Mutating a minibinder against a Fictibacillus hydrolase

The target was a hydrolase, or possibly one domain of it, from an unclassified Fictibacillus.

Target sequence: MGLLKNGCGCNNAAAAAEENNCVGCACDQLRNLRVGTEIESILIKGKELEDLDDINFISFDSKTCCATFIARRNSDRVIFTLDCRKIDAIFFELED

Starting minibinder sequence: SKEKEKVVDEILDLFEKKKQEKVFENAVKVLKENRNNKEISKELIDFMAILAQELGRGYSREEIKERLLEHKFSSEVLELLKKVVEKVKSN

Predicted structure:
Amino acid sequence: MGLLKNGCGCNNAAAAAEENNCVGCACDQLRNLRVGTEIESILIKGKELEDLDDINFISFDSKTCCATFIARRNSDRVIFTLDCRKIDAIFFELED
Amino acid sequence: SKEKEKVVDEILDLFEKKKQEKVFENAVKVLKENRNNKEISKELIDFMAILAQELGRGYSREEIKERLLEHKFSSEVLELLKKVVEKVKSN
């Protein structure tokens, strides 16, 4: 619990933004996502990330709001990290 | 080959104990420590990719093990994977 508390005495109602810096729908989804989940595509700034195939979710770090993914780009595999607060949408693979 | 199989078994044991997130977290840390070695980094990424893809598809432990054993990894990468296992066990 940081030194960011106001002396108001209110504990949980309308807590200040300092207590949660991973705000957003994508962050909430990634926080609960199972490792290995197949991802169809990811939108950032209204644009789909291109040239990425076989995207799988790897991990989410709630301290940094960074989500890590692994994918194939052309003939190579790559690992990349995105700030979940900047993700506009996540498209998931349909169940086989 | 026996050493590779043992490391793969240990990783899959950790998955059965619901520690797959920790395995990937530590593998990412090891990857970052080795990013200047392009060959080792590529092999680590390939290992993580196979593992993540097979988990996403819901393959059985035996199917995942077979796929991992088919893929050739250098002895250096196997030692790094041992470090990942040890870090997860110590956490």
């Amino acid at each position: 619990m940081g030194l960011l508390k106001n002396g108001c005495g209110c504990n949980n109602a309308a807590a200040a933004a300092e207590e949660n810096n991973c705000v957003g729908c994508a962050c909430d989804q990634l926080r609960n996502l199972r490792v290995g989940t197949e991802i169809e595509s990811i939108l950032i700034k209204g644009k789909e990330l291109e040239d990425l195939d076989d995207i799988n979710f790897i991990s989410f770090d709630s301290k940094t709001c960074c989500a890590t993914f692994i994918a194939r780009r052309n003939s190579d595999r790559v690992i990349f990290t995105l700030d979940c607060r900047k993700i506009d949408a996540i498209f998931f693979e349909l169940e086989d | 080959s026996k050493e590779k199989e043992k490391v793969v078994d240990e990783i899959l044991d950790l998955f059965e104990k619901k520690k797959q997130e920790k395995v990937f977290e530590n593998a990412v840390k090891v990857l970052k420590e080795n990013r200047n070695n392009k060959e080792i980094s590529k092999e680590l990424i390939d290992f993580m990719a196979i593992l993540a893809q097979e988990l996403g598809r819901g393959y059985s432990r035996e199917e995942i093990k077979e796929r991992l054993l088919e893929h050739k990894f250098s002895s250096e990468v196997l030692e790094l994977l041992k470090k990942v296992v040890e870090k997860v066990k110590s956490n």

All structures and changes in binding described here were predicted by computation, and none was confirmed by measurement.

For the variant changing glutamate 21 to arginine and alanine 52 to aspartate, binding to the target probably deteriorated. In the starting design, Glu21 on helix 2 had rested against the target's Val35, and Ala52 on helix 3 against the target's Asn56. The variant could not be placed reliably on the target, so its contacts offered no explanation. The starting design remained the running best.

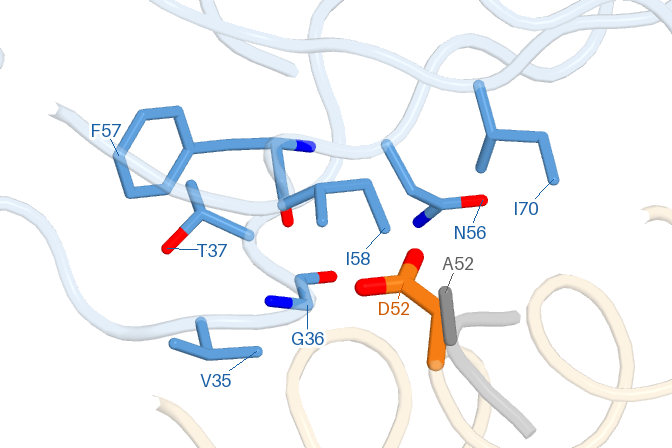
Alanine 52 to aspartate near the target's Val35, Asn56 and Ile58, with the variant laid onto the earlier pose, the old side chain gray, the new one orange and target residues blue. These views use one predicted model apiece and draw its polar contacts as dashes; the text goes by what most predictions agree on, which may be fewer bonds.

Changing glutamine 20 to phenylalanine was predicted to leave the binder about as tight a partner. Gln20, on helix 2, had lain against the target's Val35. An aromatic ring might suit a valine, but the variant's position was too uncertain to show whether they met, and the mutation was dropped.

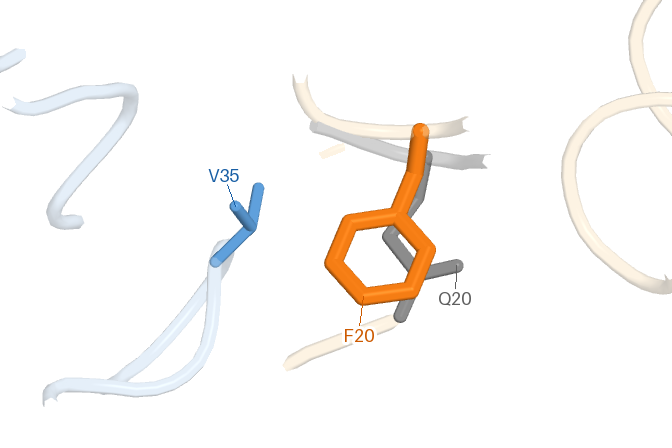
Glutamine 20 to phenylalanine, with the target's Val35.

With lysine 42 changed to valine, computed affinity was roughly maintained. Lys42, on helix 3, had only grazed the target's Asp76, and valine made no lasting contact. The opposite charges had apparently contributed little. The running best stayed the same.

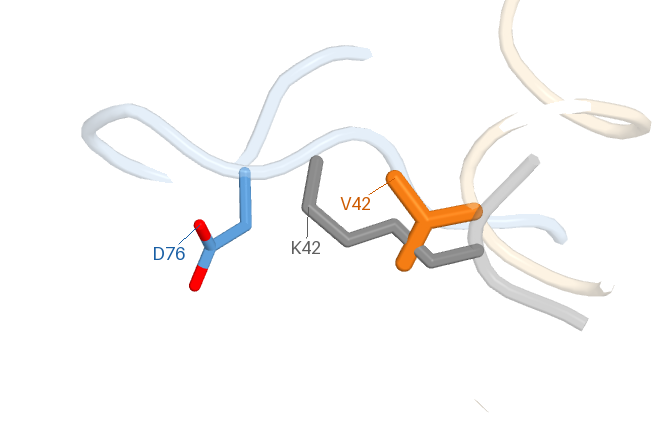
Lysine 42 to valine, with the target's Asp76.

For the glutamine 53 to glutamate variant, predicted binding improved. Gln53, on helix 3, had brushed the target's Glu38, Asp54, Asn56 and Arg77. Glutamate, similar in size but negatively charged, formed a salt bridge with Arg77. That pairing plausibly outweighed the loss of a bridge between the binder's Arg57 and the target's Glu38. This variant became the running best.

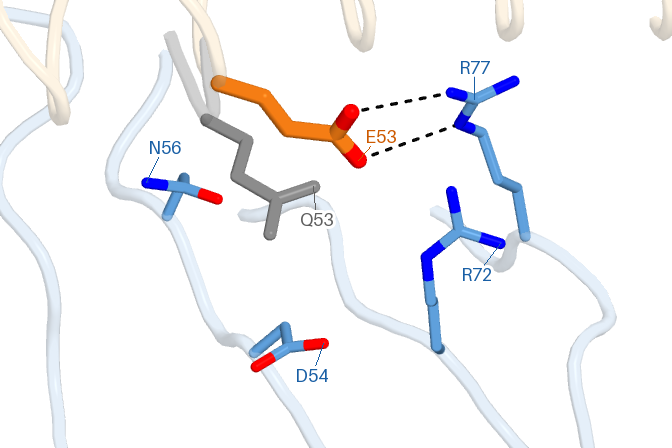
Glutamine 53 to glutamate, with the target's Asp54, Asn56, Arg72 and Arg77.

Changing aspartate 46 to asparagine and glutamate 53 to aspartate made the binder a looser partner in the prediction. Both helix 3 residues had formed salt bridges with the target's Arg77. Neutral Asn46 kept only a slight contact with it, while the shorter Asp53 lost its bridge and sat near the like charge of the target's Glu38. Charge and reach may both have mattered, and neither mutation was kept.

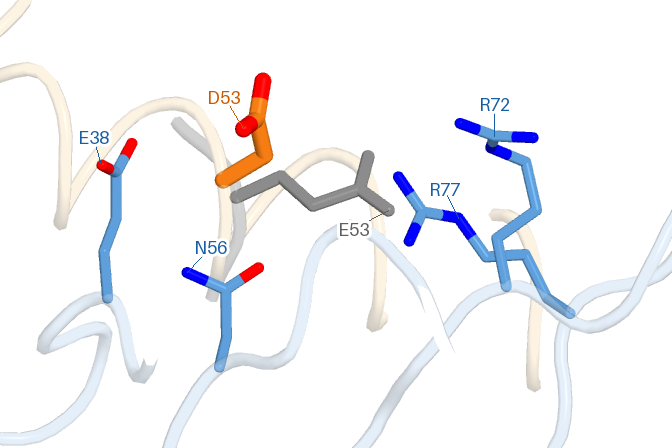
Glutamate 53 to aspartate, with the target's Glu38, Asn56, Arg72 and Arg77.

With isoleucine 45 changed to valine and leucine 55 to lysine, computed affinity worsened. On helix 3, Ile45 had nestled against the target's Arg77 and Ile79, while Leu55 had skimmed the target's Val35. Shortening one hydrophobic side chain or replacing the other with a charge could have been costly, but no dependable arrangement of the complex emerged to show how. The pair was set aside.

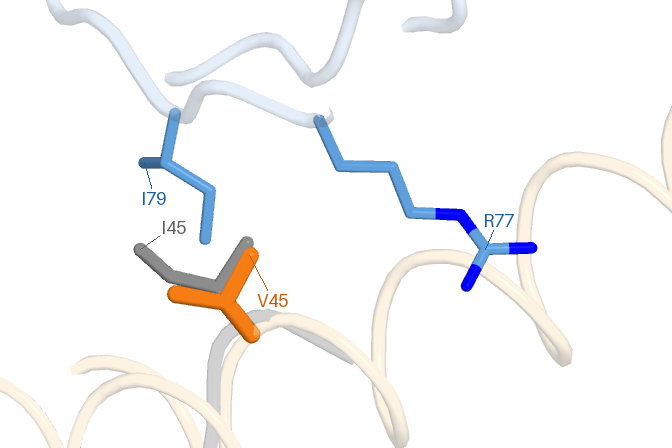
Isoleucine 45 to valine, with the target's Arg77 and Ile79.

For the arginine 57 to glutamine variant, binding probably persisted about unchanged. Arg57, on helix 3, had been in marginal contact with the target's Glu38 and Asp54, and glutamine made a hydrogen bond to Glu38. A positive charge seemed unnecessary here, and the running best kept its arginine.

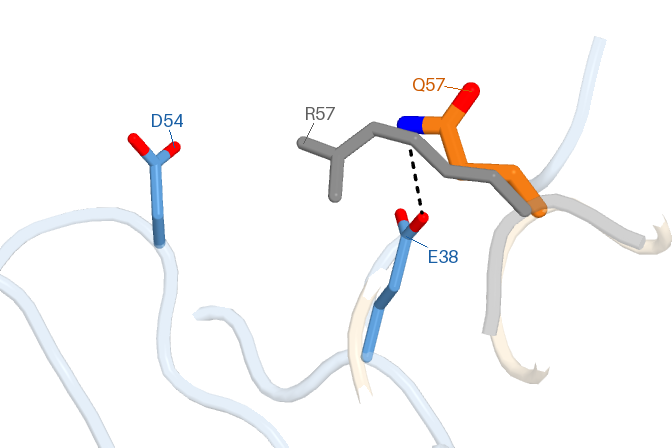
Arginine 57 to glutamine, with the target's Glu38 and Asp54.

Changing phenylalanine 24 to methionine and glutamate 25 to glutamine was predicted to give the target a far tighter partner. On helix 2, Met24 lay against the target's Val35 and Ile58, as the ring had. Glu25 had hardly reached the target's Ser59 and Phe60, whereas Gln25 hydrogen-bonded to the backbone of Phe60. The binder's Met48 also settled against the target's Ile58. Flexible methionine may have fitted this hydrophobic surface better, and glutamine's amide can donate a hydrogen bond where a carboxylate cannot. The two contributions could not be separated, and both mutations entered the running best.

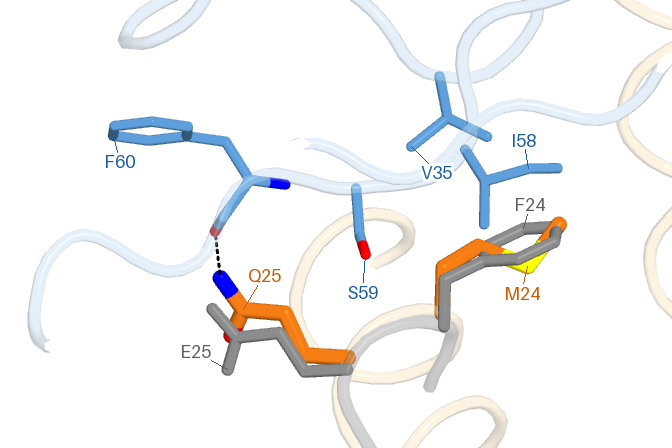
Phenylalanine 24 to methionine and glutamate 25 to glutamine, with the target's Val35, Ile58, Ser59 and Phe60.

With alanine 52 changed to arginine, computed affinity worsened greatly. The small Ala52 had sat in light contact with the target's Gly36, Asn56, Phe57 and Ile58. Arginine lay against the target's Val35 instead, and the binder docked differently. The original arrangement probably had no room for a long, charged side chain, so alanine stayed.

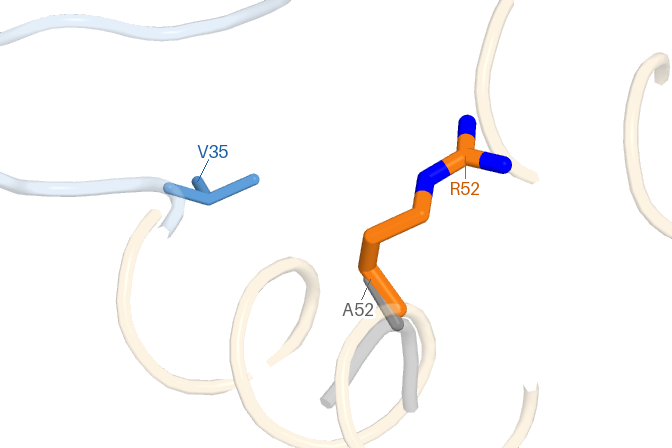
Alanine 52 to arginine, with the target's Val35 and the old binder laid onto the new pose.

For the variant changing leucine 55 to proline and glycine 56 to arginine, predicted binding deteriorated. Pro55 gave up leucine's faint contact with the target's Val35. Gly56 had merely skirted the target's Gly36, Glu38 and Asn56, but the binder's new Arg56 lay against Glu38, formed a salt bridge with it, and hydrogen-bonded to Asn56 and the Gly36 backbone. Elsewhere, the binder's Ile45 gained packing with the target's Arg77, and its Met48 left the target's Ile58. Proline lacks the backbone hydrogen a helix needs, so distortion of helix 3 may have outweighed the new contacts. Neither mutation was kept.

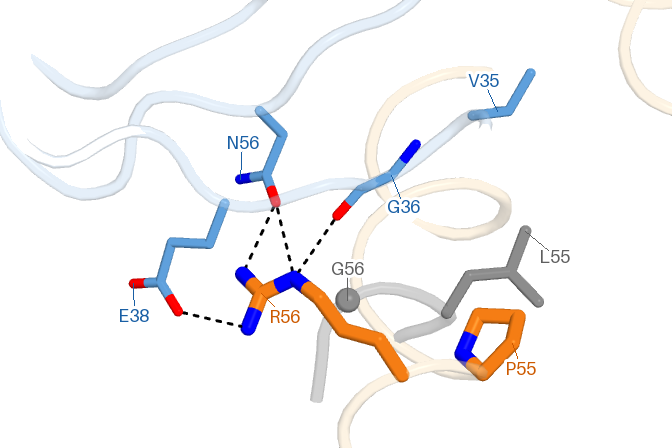
Glycine 56 to arginine and leucine 55 to proline, with the target's Val35, Gly36, Glu38 and Asn56.

Changing methionine 24 to phenylalanine and leucine 31 to isoleucine made the binder a far looser partner in the prediction. The restored ring still met the target's Val35 and Ile58, but Ile31, on helix 2, loosened leucine's hold on the target's Ile79. The binder's Met48 lost the target's Ile58, while its Arg57 regained the bridge to the target's Glu38. The result fitted a preference for methionine at 24, although the second mutation prevented a firm assignment. The running best was unchanged.

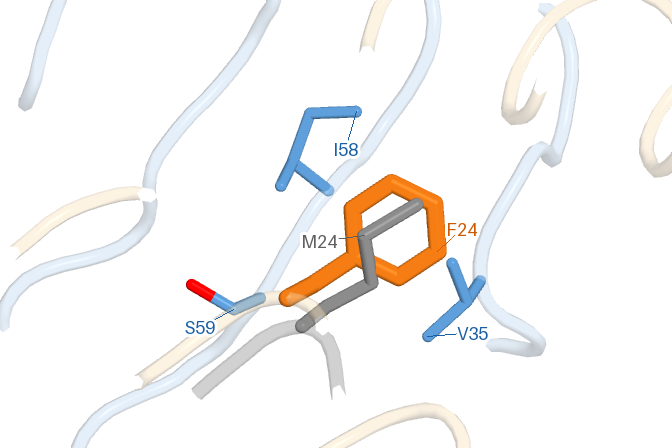
Methionine 24 to phenylalanine, with the target's Val35, Ile58 and Ser59.

With leucine 31 changed to glutamate, computed affinity was roughly maintained. Glutamate made only glancing contact with the target's Ile79, while the binder's Ile45 gained packing with the target's Arg77. Leucine's hydrophobic contact therefore seemed dispensable, but leucine stayed.

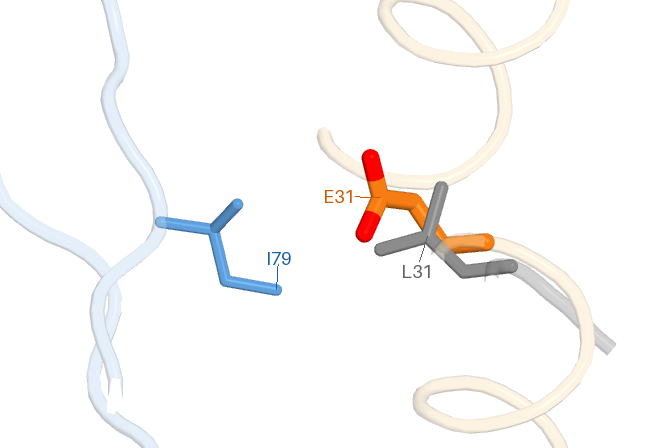
Leucine 31 to glutamate, with the target's Ile79.

For the variant changing leucine 31 and leucine 55 to methionine, binding probably remained about the same. Met31 preserved the packing with the target's Ile79, and Met55 stayed at the fringe of the target's Val35. These conservative swaps reproduced the old contacts and were not adopted.

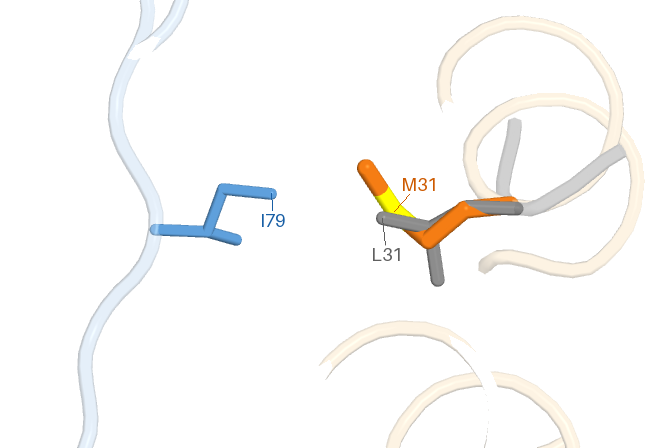
Leucine 31 to methionine, with the target's Ile79.

Changing leucine 31 to isoleucine and glutamate 53 to serine was predicted to make a looser partner. Ile31 again scarcely reached the target's Ile79, and Ser53 traded the salt bridge with the target's Arg77 for a slight contact with its Asn56. The binder's Arg57 bridged to the target's Glu38, and its Met48 left the target's Ile58. Losing the acid at 53 was a likely cause, though isoleucine at 31 had now appeared twice in weaker variants. Both mutations were dropped.

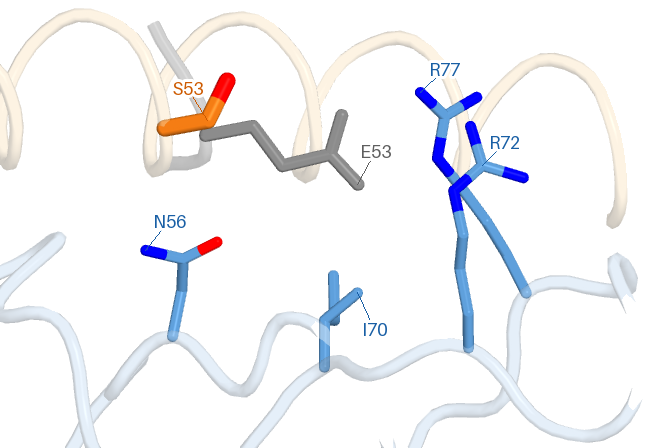
Glutamate 53 to serine, with the target's Asn56, Ile70, Arg72 and Arg77.

With glutamate 21 changed to methionine, computed affinity improved. In the running best, Glu21 had only brushed the target's Arg31, Val35 and Phe60. Methionine spread across the target's Val35, Phe57, Ser59 and Phe60. This largely hydrophobic patch probably suited a flexible, nonpolar side chain better than a charge that prefers water. The variant became the running best.

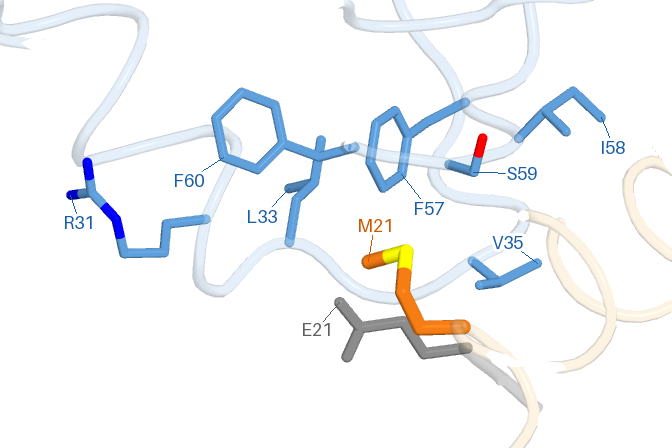
Glutamate 21 to methionine, with the target's Val35, Phe57, Ser59 and Phe60.

For the arginine 57 to lysine variant, predicted binding persisted about unchanged. Both side chains made only fleeting contact with the target's Glu38. As with glutamine earlier, the position appeared tolerant, and arginine was retained.

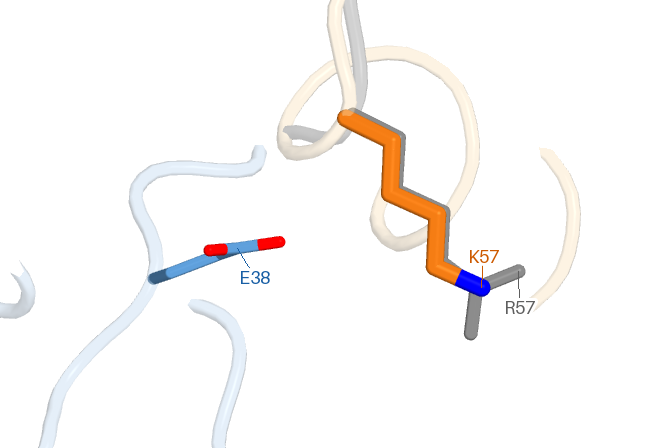
Arginine 57 to lysine, with the target's Glu38.

Changing aspartate 46 to tryptophan gave the target a looser partner in the prediction. The salt bridge with the target's Arg77 disappeared, and the large ring hardly engaged that residue. Together with the earlier variant carrying asparagine here, this suggested that the negative charge mattered, although bulk may have added to the cost. Asp46 stayed.

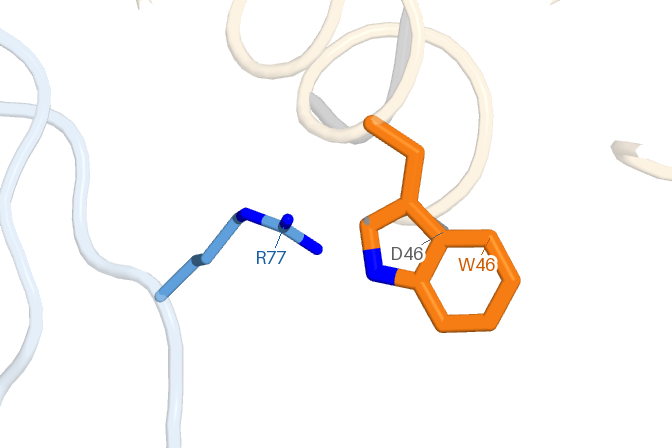
Aspartate 46 to tryptophan, with the target's Arg77.

With lysine 32 changed to histidine and glutamate 70 to glutamine, computed affinity was roughly maintained. Neither position, on helices 2 and 4 respectively, had a persistent target contact before or after, which fitted the outcome. The mutations were not carried forward.

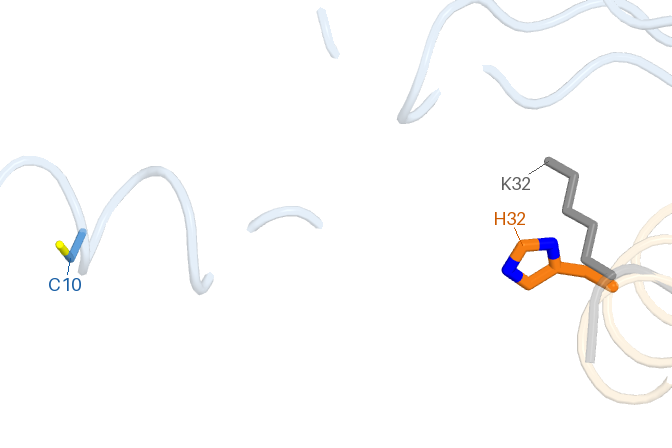
Lysine 32 to histidine, with the target's Cys10.

For the variant changing phenylalanine 15 to valine and alanine 49 to glycine, binding probably improved. Position 15, on helix 1, had no stable target contact in either form. Ala49 had pressed against the target's Ile70 and Arg77, which glycine only grazed. Elsewhere in the binder, Ile45 gained packing with the target's Arg77, Glu53 gained a bridge to the target's Arg72, and Arg57 regained its bridge to the target's Glu38, while Met48 left the target's Ile58. Removing a methyl group may have let helix 3 settle differently, but position 15 could also have acted through the fold. Both mutations were kept.

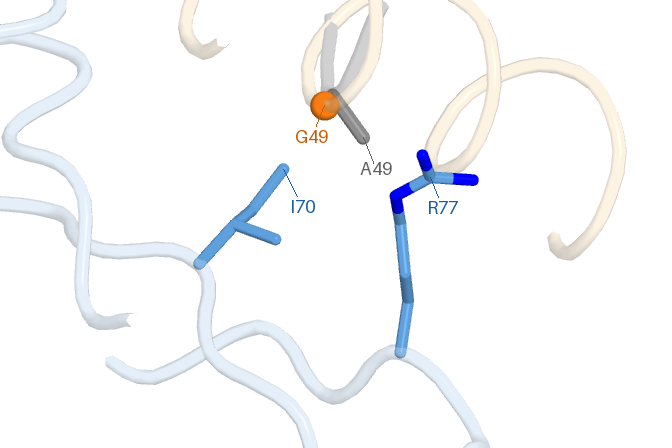
Alanine 49 to glycine, with the target's Ile70 and Arg77.

That variant was the best overall, with a confidently modelled interface and far better predicted binding than the start. It carried Val15, Met21, Met24, Gln25, Gly49 and Glu53.

Final sequence: SKEKEKVVDEILDLVEKKKQMKVMQNAVKVLKENRNNKEISKELIDFMGILAEELGRGYSREEIKERLLEHKFSSEVLELLKKVVEKVKSN

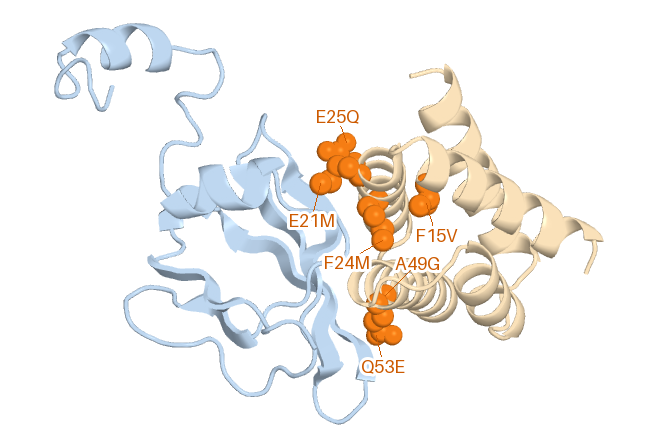
The final complex, with the target pale blue, the binder pale orange and side chains that differ from the start as orange spheres.

The predictions favored a binder that covered the target's hydrophobic surface and paired with its arginines. On helix 2, they favored flexible, nonpolar methionines at 21 and 24 over the target's Val35, Phe57 and Ile58, and a glutamine at 25 bonding to the target's Phe60 backbone, though 24 and 25 were never changed alone. On helix 3, they favored aspartate at 46 for the target's Arg77 and the longer glutamate at 53 for its Arg72 and Arg77. The binder's hydrophobic Ile45 and Met48 covered the target's Ile79 in the final model, and small residues at 49 and 52 seemed to suit the close approach of that helix.

Binder positions 31, 42 and 57 tolerated some substitutions with little predicted effect. The predictions argued against removing the acids at 46 and 53 or putting a large, charged residue at 52. Less certainly, because the mutations came in pairs, they disfavored phenylalanine at 24, isoleucine at 31, valine at 45, and proline or lysine at 55.